# A minibinder on the strand edge and helix face of a bacterial peroxiredoxin

The starting design, a 66-residue minibinder, laid its fourth strand beside a strand of a bacterial peroxiredoxin and rested its helix against a neighbouring target helix. All structures and effects on binding described here were computed, not measured.

Target sequence: MAKKLIIIMVNTDPRNGEELGAPFFQATVAAAMDYEVDVVCTATSGQLMKKGFAEKLVVKPGSPKTVYDFIKDAHEAGAKFYCCSPNLDLFDMTADDLIPECEGIVGGAKVMEDIMEDDDVRVLTY

Starting binder: SYDDEDYVEDEATYYDKDGNVIVAFSILFDVKTNNIEMSLYFELNDEAMRLAAEAIARFLRRVFER

Binder Asn34 and Ile36 formed backbone hydrogen bonds with target Val123. Binder Phe42, Met49, Ala53 and Ile56 gathered around target Phe25, while binder Phe64 lay among target Lys3, Lys4, Leu5, Tyr35 and Arg122.

Each candidate was compared with the reference, the best design up to that point. Mutations always refer to the binder, and target residues are marked as such.

## The paired strands and target Phe25

Candidate 1 combined Asn35Phe, Leu44Glu, Ala52Ile and Ala53Ile. Asn35 had grazed target Val123, Leu44 had touched target Val59, Lys60 and Phe70, and both alanines had lain by target Phe25. It ranked better and became the reference. Phe35 rested on target Thr125, and the backbone pairing moved there from target Val123. Both isoleucines met target Phe25, while Glu44 only brushed target Lys65. The new strand alignment may have helped, though no mutation was tested alone.

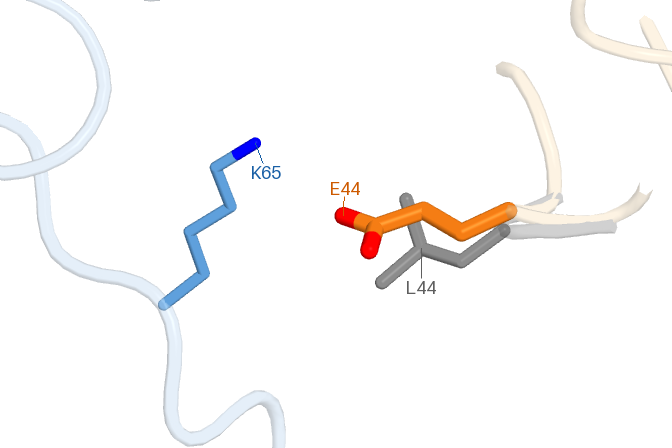
Leu44Glu near target Lys65, with the old binder laid onto the new pose; old side chains are gray, new ones orange and target residues blue. Dashes in these pictures mark polar contacts in a single prediction; some don't hold up in repeat predictions, and the text doesn't count them.

Candidate 2 carried Ile52Lys, Ile56Val, Phe59Tyr and Arg61Ile. The isoleucines had shared target Phe25, Phe59 had touched target Leu124, and Arg61 had been peripheral. The predicted effect was strongly negative. No reliable placement emerged, so any explanation is tentative, but a charge and a hydroxyl may have suited those nonpolar surfaces poorly.

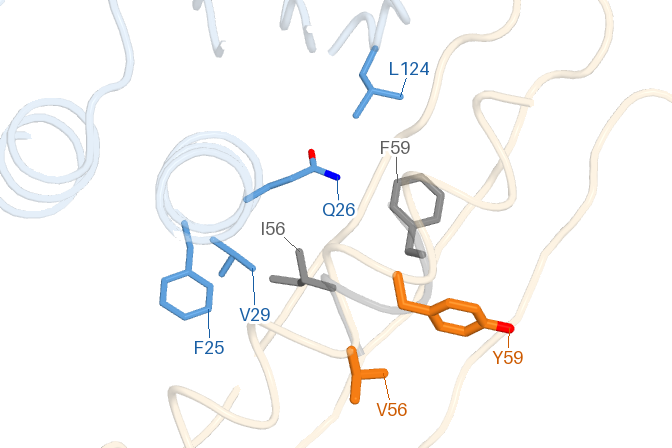
Ile56Val and Phe59Tyr laid onto the earlier pose, with target Phe25, Gln26, Val29 and Leu124.

In candidate 3, Asp30Arg changed a residue without lasting contacts, Phe35Asn removed the ring from target Thr125, and Ile53Ala and Ile56Thr altered the cover over target Phe25 and Val29. It ranked far worse. Asn34 lost its bond to target Thr125, and Thr56 kept only target Val29. Weaker strand pairing and thinner hydrophobic cover probably both mattered.

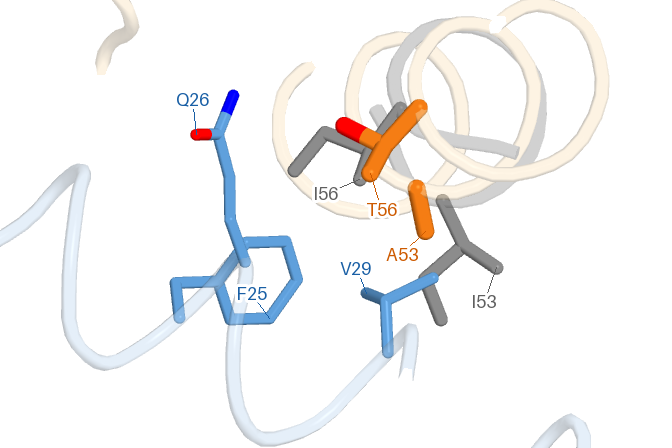
Ile56Thr and Ile53Ala beside target Phe25, Gln26 and Val29.

## The helix end and the strand alignment

Candidate 4 introduced Met38Tyr, Phe42Trp, Met49Trp and Phe64Gly. Met38 had touched target Ala22 and Tyr126, Phe42 and Met49 target Phe25, and Phe64 the pocket by target Leu5. It ranked far worse, and its position was uncertain. Enlarging three side chains may have crowded one end of the interface while glycine emptied the other.

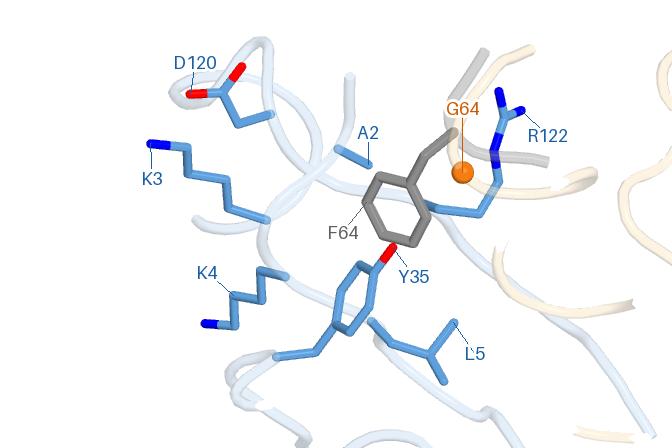
Phe64Gly among target Lys3, Lys4, Leu5, Tyr35 and Arg122.

Candidate 5 shortened four isoleucines through Ile36Ala, Ile52Ala, Ile53Ala and Ile56Val. Ile36 had lain against target Leu124 and Tyr126, and the others around target Phe25. The predicted effect was positive, making this the reference. Ala36 kept the backbone bond to target Thr125, and Val56 still met target Phe25, Gln26 and Val29. Met38 gained target Pro23 and Gln26, and Glu44 hydrogen-bonded to target Ser63. Smaller side chains plausibly let the surfaces settle together.

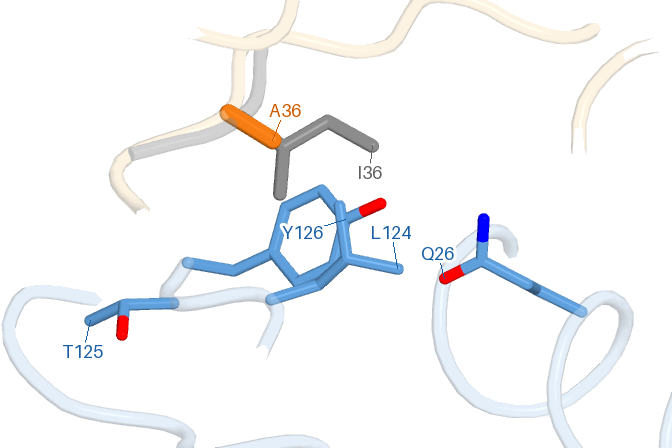
Ile36Ala with target Gln26, Leu124, Thr125 and Tyr126.

Candidate 6 made Lys17Glu, away from the interface, along with Phe35Asn and Ala36Ile, both at target Thr125, and Leu60Phe, where leucine had met target Gln26, Ala30 and Met33. The result ranked far worse. Phe60 additionally reached target Leu5, but the strand slid back to target Val123, which probably outweighed that gain.

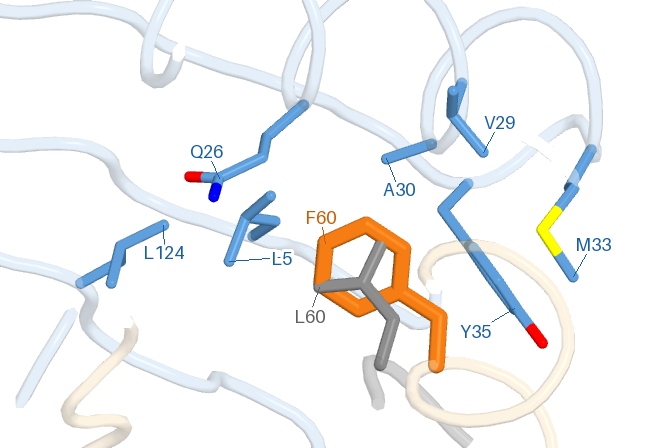
Leu60Phe with target Leu5, Gln26, Ala30 and Met33.

Candidate 7 also changed the pair at target Thr125 through Phe35Asn and Ala36Ile, adding Ala24Ser outside the interface and Phe29Tyr at a contact with target Leu124. Its predicted effect was strongly negative. Tyr29 hydrogen-bonded to target Arg122, and the strand again paired with target Val123. Since Leu60 was unchanged, the slip did not require phenylalanine there.

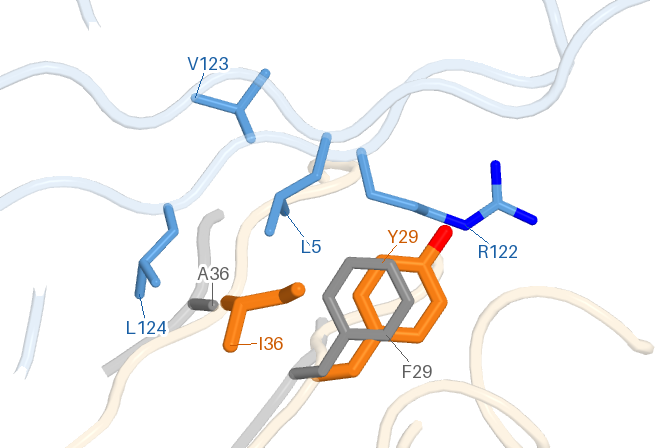
Ala36Ile and Phe29Tyr near target Arg122, Val123 and Leu124, with the old binder laid onto the new pose.

## The inner face of the binder helix

Candidate 8 comprised Phe29Tyr, Ala52Lys, Leu60Val and Phe64Tyr. The old residues had touched target Leu124, Phe25, Met33 and Leu5, respectively. It ranked far worse. The binder adopted another pose, with Lys52 forming a salt bridge to target Asp34 and Tyr64 lying by target Phe70. The altered helix face apparently no longer fitted its original site.

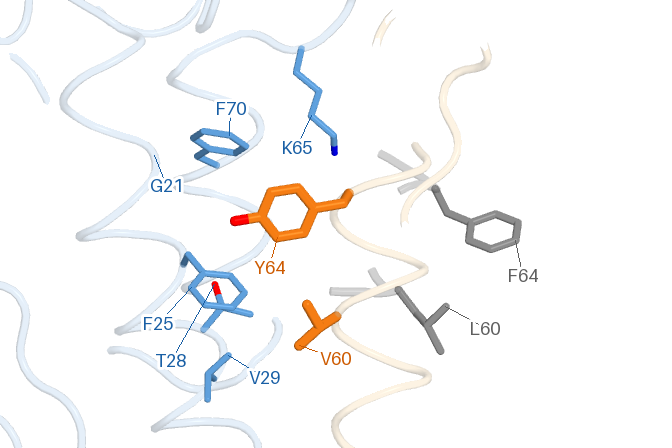
Phe64Tyr and Leu60Val with target Phe25, Lys65 and Phe70, the old binder laid onto the new pose.

Candidate 9 joined Ala36Ile, at target Tyr126, with Glu44Asp, at target Ser63, and Val56Thr and Leu60Phe, both against the target helix. Here the predicted effect was strongly negative. Asp44 preserved the hydrogen bond, but Thr56 lost target Phe25 and Ile36 paired with target Val123. Retaining Phe35 was evidently insufficient to hold the alignment.

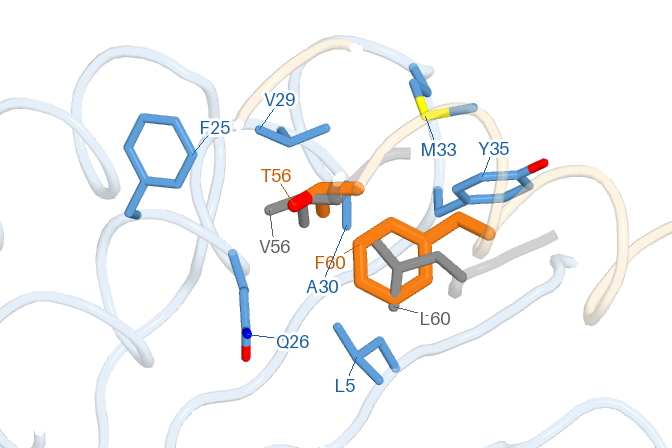
Leu60Phe and Val56Thr facing target Phe25, Gln26, Val29 and Met33.

Candidate 10 brought Asn34Ile and Ala36Leu to the residues paired with target Thr125, and Phe59Asp and Phe64Asn to the rings against target Leu124 and Leu5. It ranked far worse and could not be placed with confidence. Replacing both rings with small polar groups likely removed important hydrophobic contact.

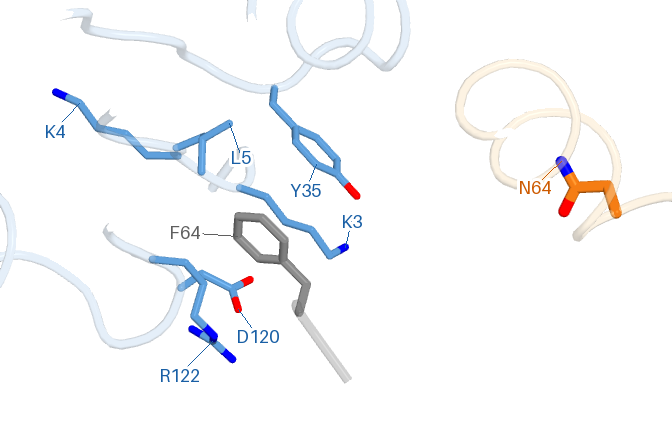
Phe64Asn laid onto the earlier pose, with target Lys3, Leu5, Tyr35 and Arg122.

Candidate 11 combined Phe35Asn and Ala36Ile, at target Thr125, with Glu44Asp, at target Ser63, and Leu60Phe, at target Ala30 and Met33. This combination ranked far worse. Asp44 gained a salt bridge to target Lys65, but pairing returned to target Val123. The peripheral charge pair apparently could not compensate.

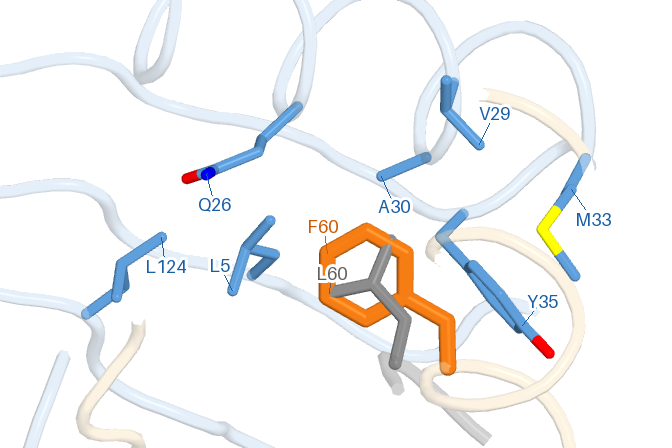
Leu60Phe among target Leu5, Gln26, Ala30 and Met33.

Candidate 12 carried Phe35Val, Leu60Ile, Val63Ile and Phe64Glu. Phe35 had covered target Thr125, Leu60 the target helix, Val63 target Arg122, and Phe64 the pocket. The predicted effect was strongly negative. Val35 hardly reached target Thr125. Glu64 formed a salt bridge with target Lys3 and a hydrogen bond with target Tyr35, yet lost target Leu5, suggesting that this pocket favored a nonpolar ring despite its basic rim.

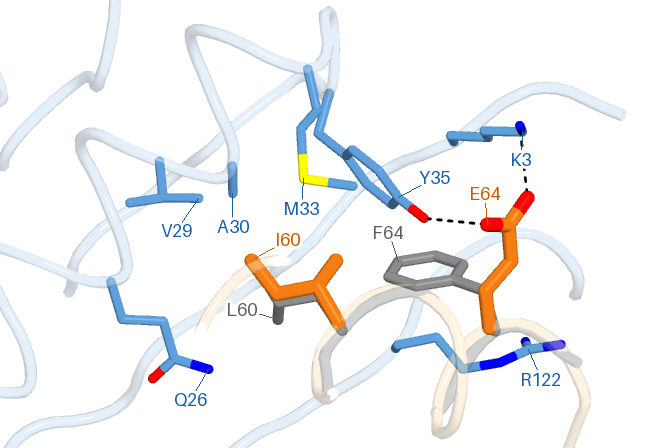
Leu60Ile and Phe64Glu with target Lys3, Met33, Tyr35 and Arg122.

## The loop and the flanking contacts

Candidate 13 paired Phe35Asn and Ala36Ile, at target Thr125, with Leu40His, at target Ala22 and Phe25, and Glu44Leu, at target Ser63. It ranked far worse. His40 hydrogen-bonded to target Gln26 and Leu44 recovered target Val59 and Lys60, but the strand slipped to target Val123, again a likely cost.

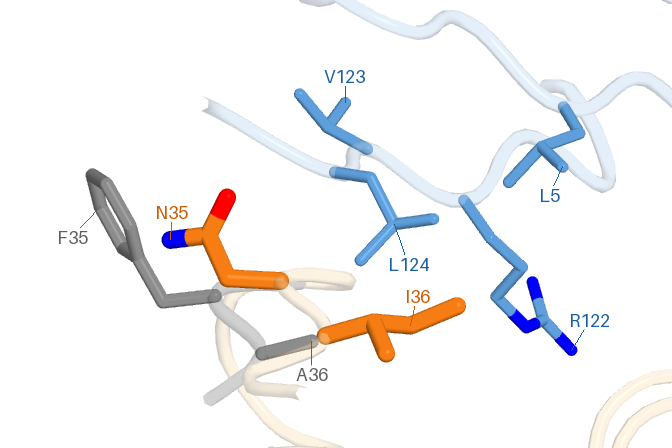
Ala36Ile and Phe35Asn near target Arg122, Val123 and Leu124, with the old binder laid onto the new pose.

In candidate 14, Asn34Ile and Glu44Asn replaced hydrogen-bonding partners of target Thr125 and Ser63, while Leu60Phe and Phe64Tyr enlarged residues beside target Met33 and Leu5. The predicted effect was strongly negative, with no dependable pose. Crowding at the helix end was possible, but there were no contacts to confirm it.

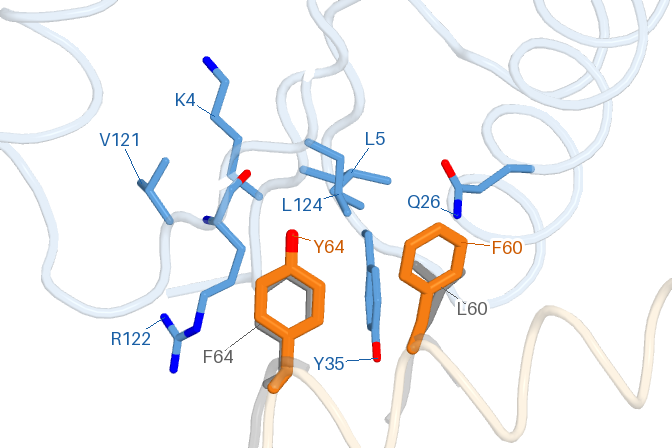
Phe64Tyr and Leu60Phe laid onto the earlier pose, with target Leu5, Gln26, Tyr35 and Arg122.

Candidate 15 introduced Ile27Val, Ala36Arg, Val56Phe and Ala57Asp. Ile27 had skimmed target Tyr126, Ala36 had rested against it, and Val56 and Ala57 had met target Phe25 and Met33, respectively. It ranked far worse. Phe56 exchanged target Phe25 for target Leu124, Asp57 placed charge against target Met33, and Asn34 lost target Thr125. The added bulk probably disturbed a close fit.

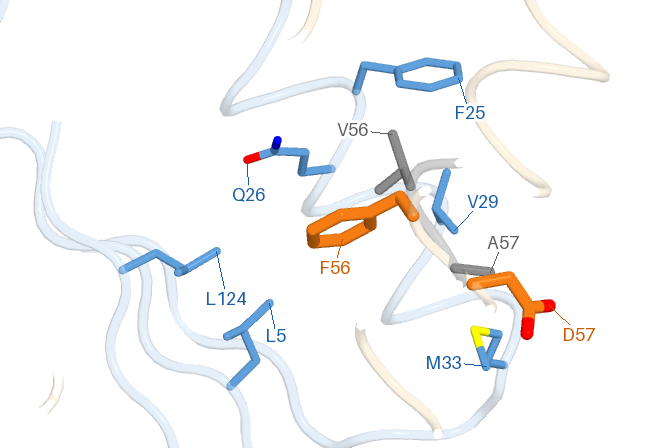
Val56Phe and Ala57Asp with target Phe25, Val29, Met33 and Leu124.

Candidate 16 made Phe29Ile, at target Leu124, Glu44Gln, at target Ser63, Ala53Leu, at target Phe25, and Arg66Glu, close to target Arg122. Its predicted effect was strongly negative. Glu66 gained a salt bridge to target Arg122, and Ile29 and Leu53 kept their partners. However, Gln44 lost target Ser63, Asn34 lost target Thr125 and Phe59 left target Leu124, losses that perhaps dominated.

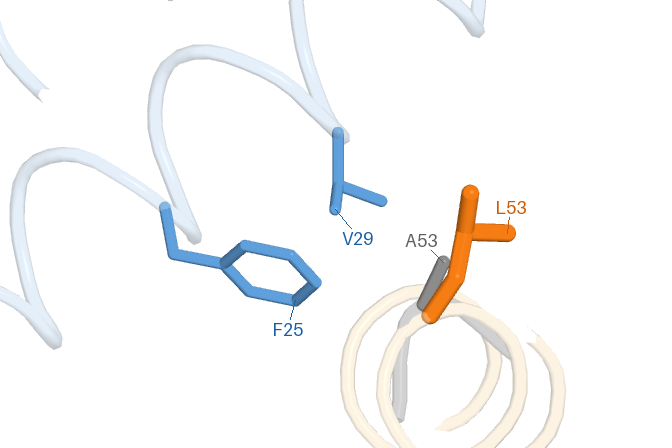
Ala53Leu beside target Phe25 and Val29.

Candidate 17 contained Phe29Arg, Phe35Tyr, Glu44Lys and Ala52Gly, whose predecessors had touched target Leu124, Thr125, Ser63 and Phe25, respectively. It ranked far worse. Arg29 approached the like charge of target Arg122, Lys44 found no steady partner, and Tyr35 and Gly52 made only faint contact. Repulsion and looser packing were plausible causes.

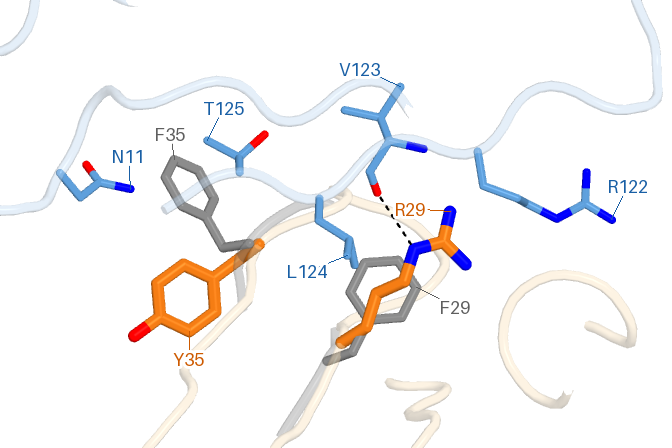
Phe29Arg and Phe35Tyr with target Asn11, Arg122, Leu124 and Thr125.

Candidate 18 combined Leu40Phe and Ala52Leu, both at target Phe25, with Arg61Leu, on the fringe of target Met33 and Tyr35, and Val63Asp, at target Arg122. The predicted effect was strongly negative. The pose changed: Phe40 and Leu52 left target Phe25, Leu61 met target Tyr35, and Asp63 merely grazed target Arg122. The contacts did not single out a cause.

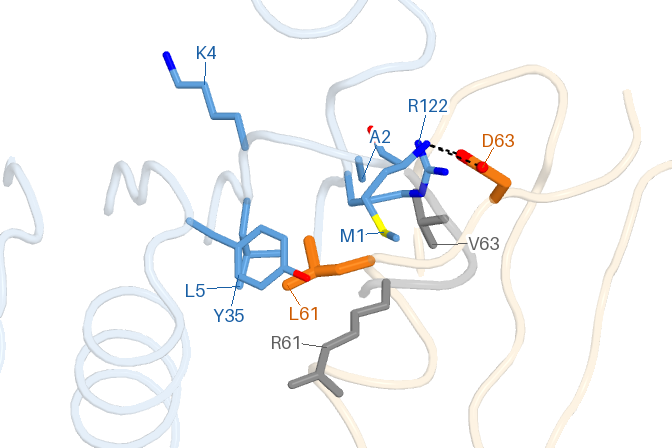
Arg61Leu and Val63Asp with target Met1, Tyr35 and Arg122, the old binder laid onto the new pose.

## What the target asks of a binder

Candidate 5 was the best overall, ranking far better than the start with a confidently predicted interface. It carried forward Asn35Phe, Ile36Ala, Leu44Glu and Ile56Val, with positions 52 and 53 restored to alanine.

Final binder: SYDDEDYVEDEATYYDKDGNVIVAFSILFDVKTNFAEMSLYFEENDEAMRLAAEAVARFLRRVFER

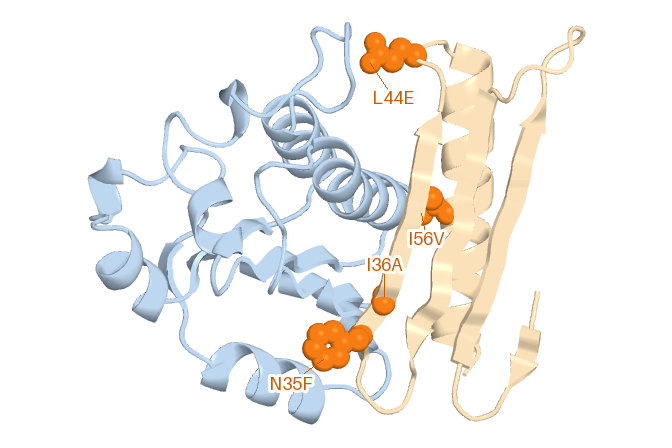
The final complex, with the target pale blue, the binder pale orange and side chains differing from the start as orange spheres.

Because mutations came in groups, preferences at single positions remained inferences. The predictions favored a strand paired with target Thr125 through binder Asn34 and a small Ala36, with Phe35 covering that threonine. They favored nonpolar Met38, Leu40 and Phe42 near target Ala22 and Phe25, and compact Ala52, Ala53, Val56 and Ala57 followed by Leu60 along the target helix. Binder Phe29 and Phe59 covered target Leu124, Phe64 filled the pocket by target Leu5, and Glu44 supplied a polar contact to target Ser63.

The predictions disfavored combinations that shifted the pairing back to target Val123, crowded the helix face, or put polar groups at binder positions 56, 59 and 64. New salt bridges at the rim never made up for the accompanying losses.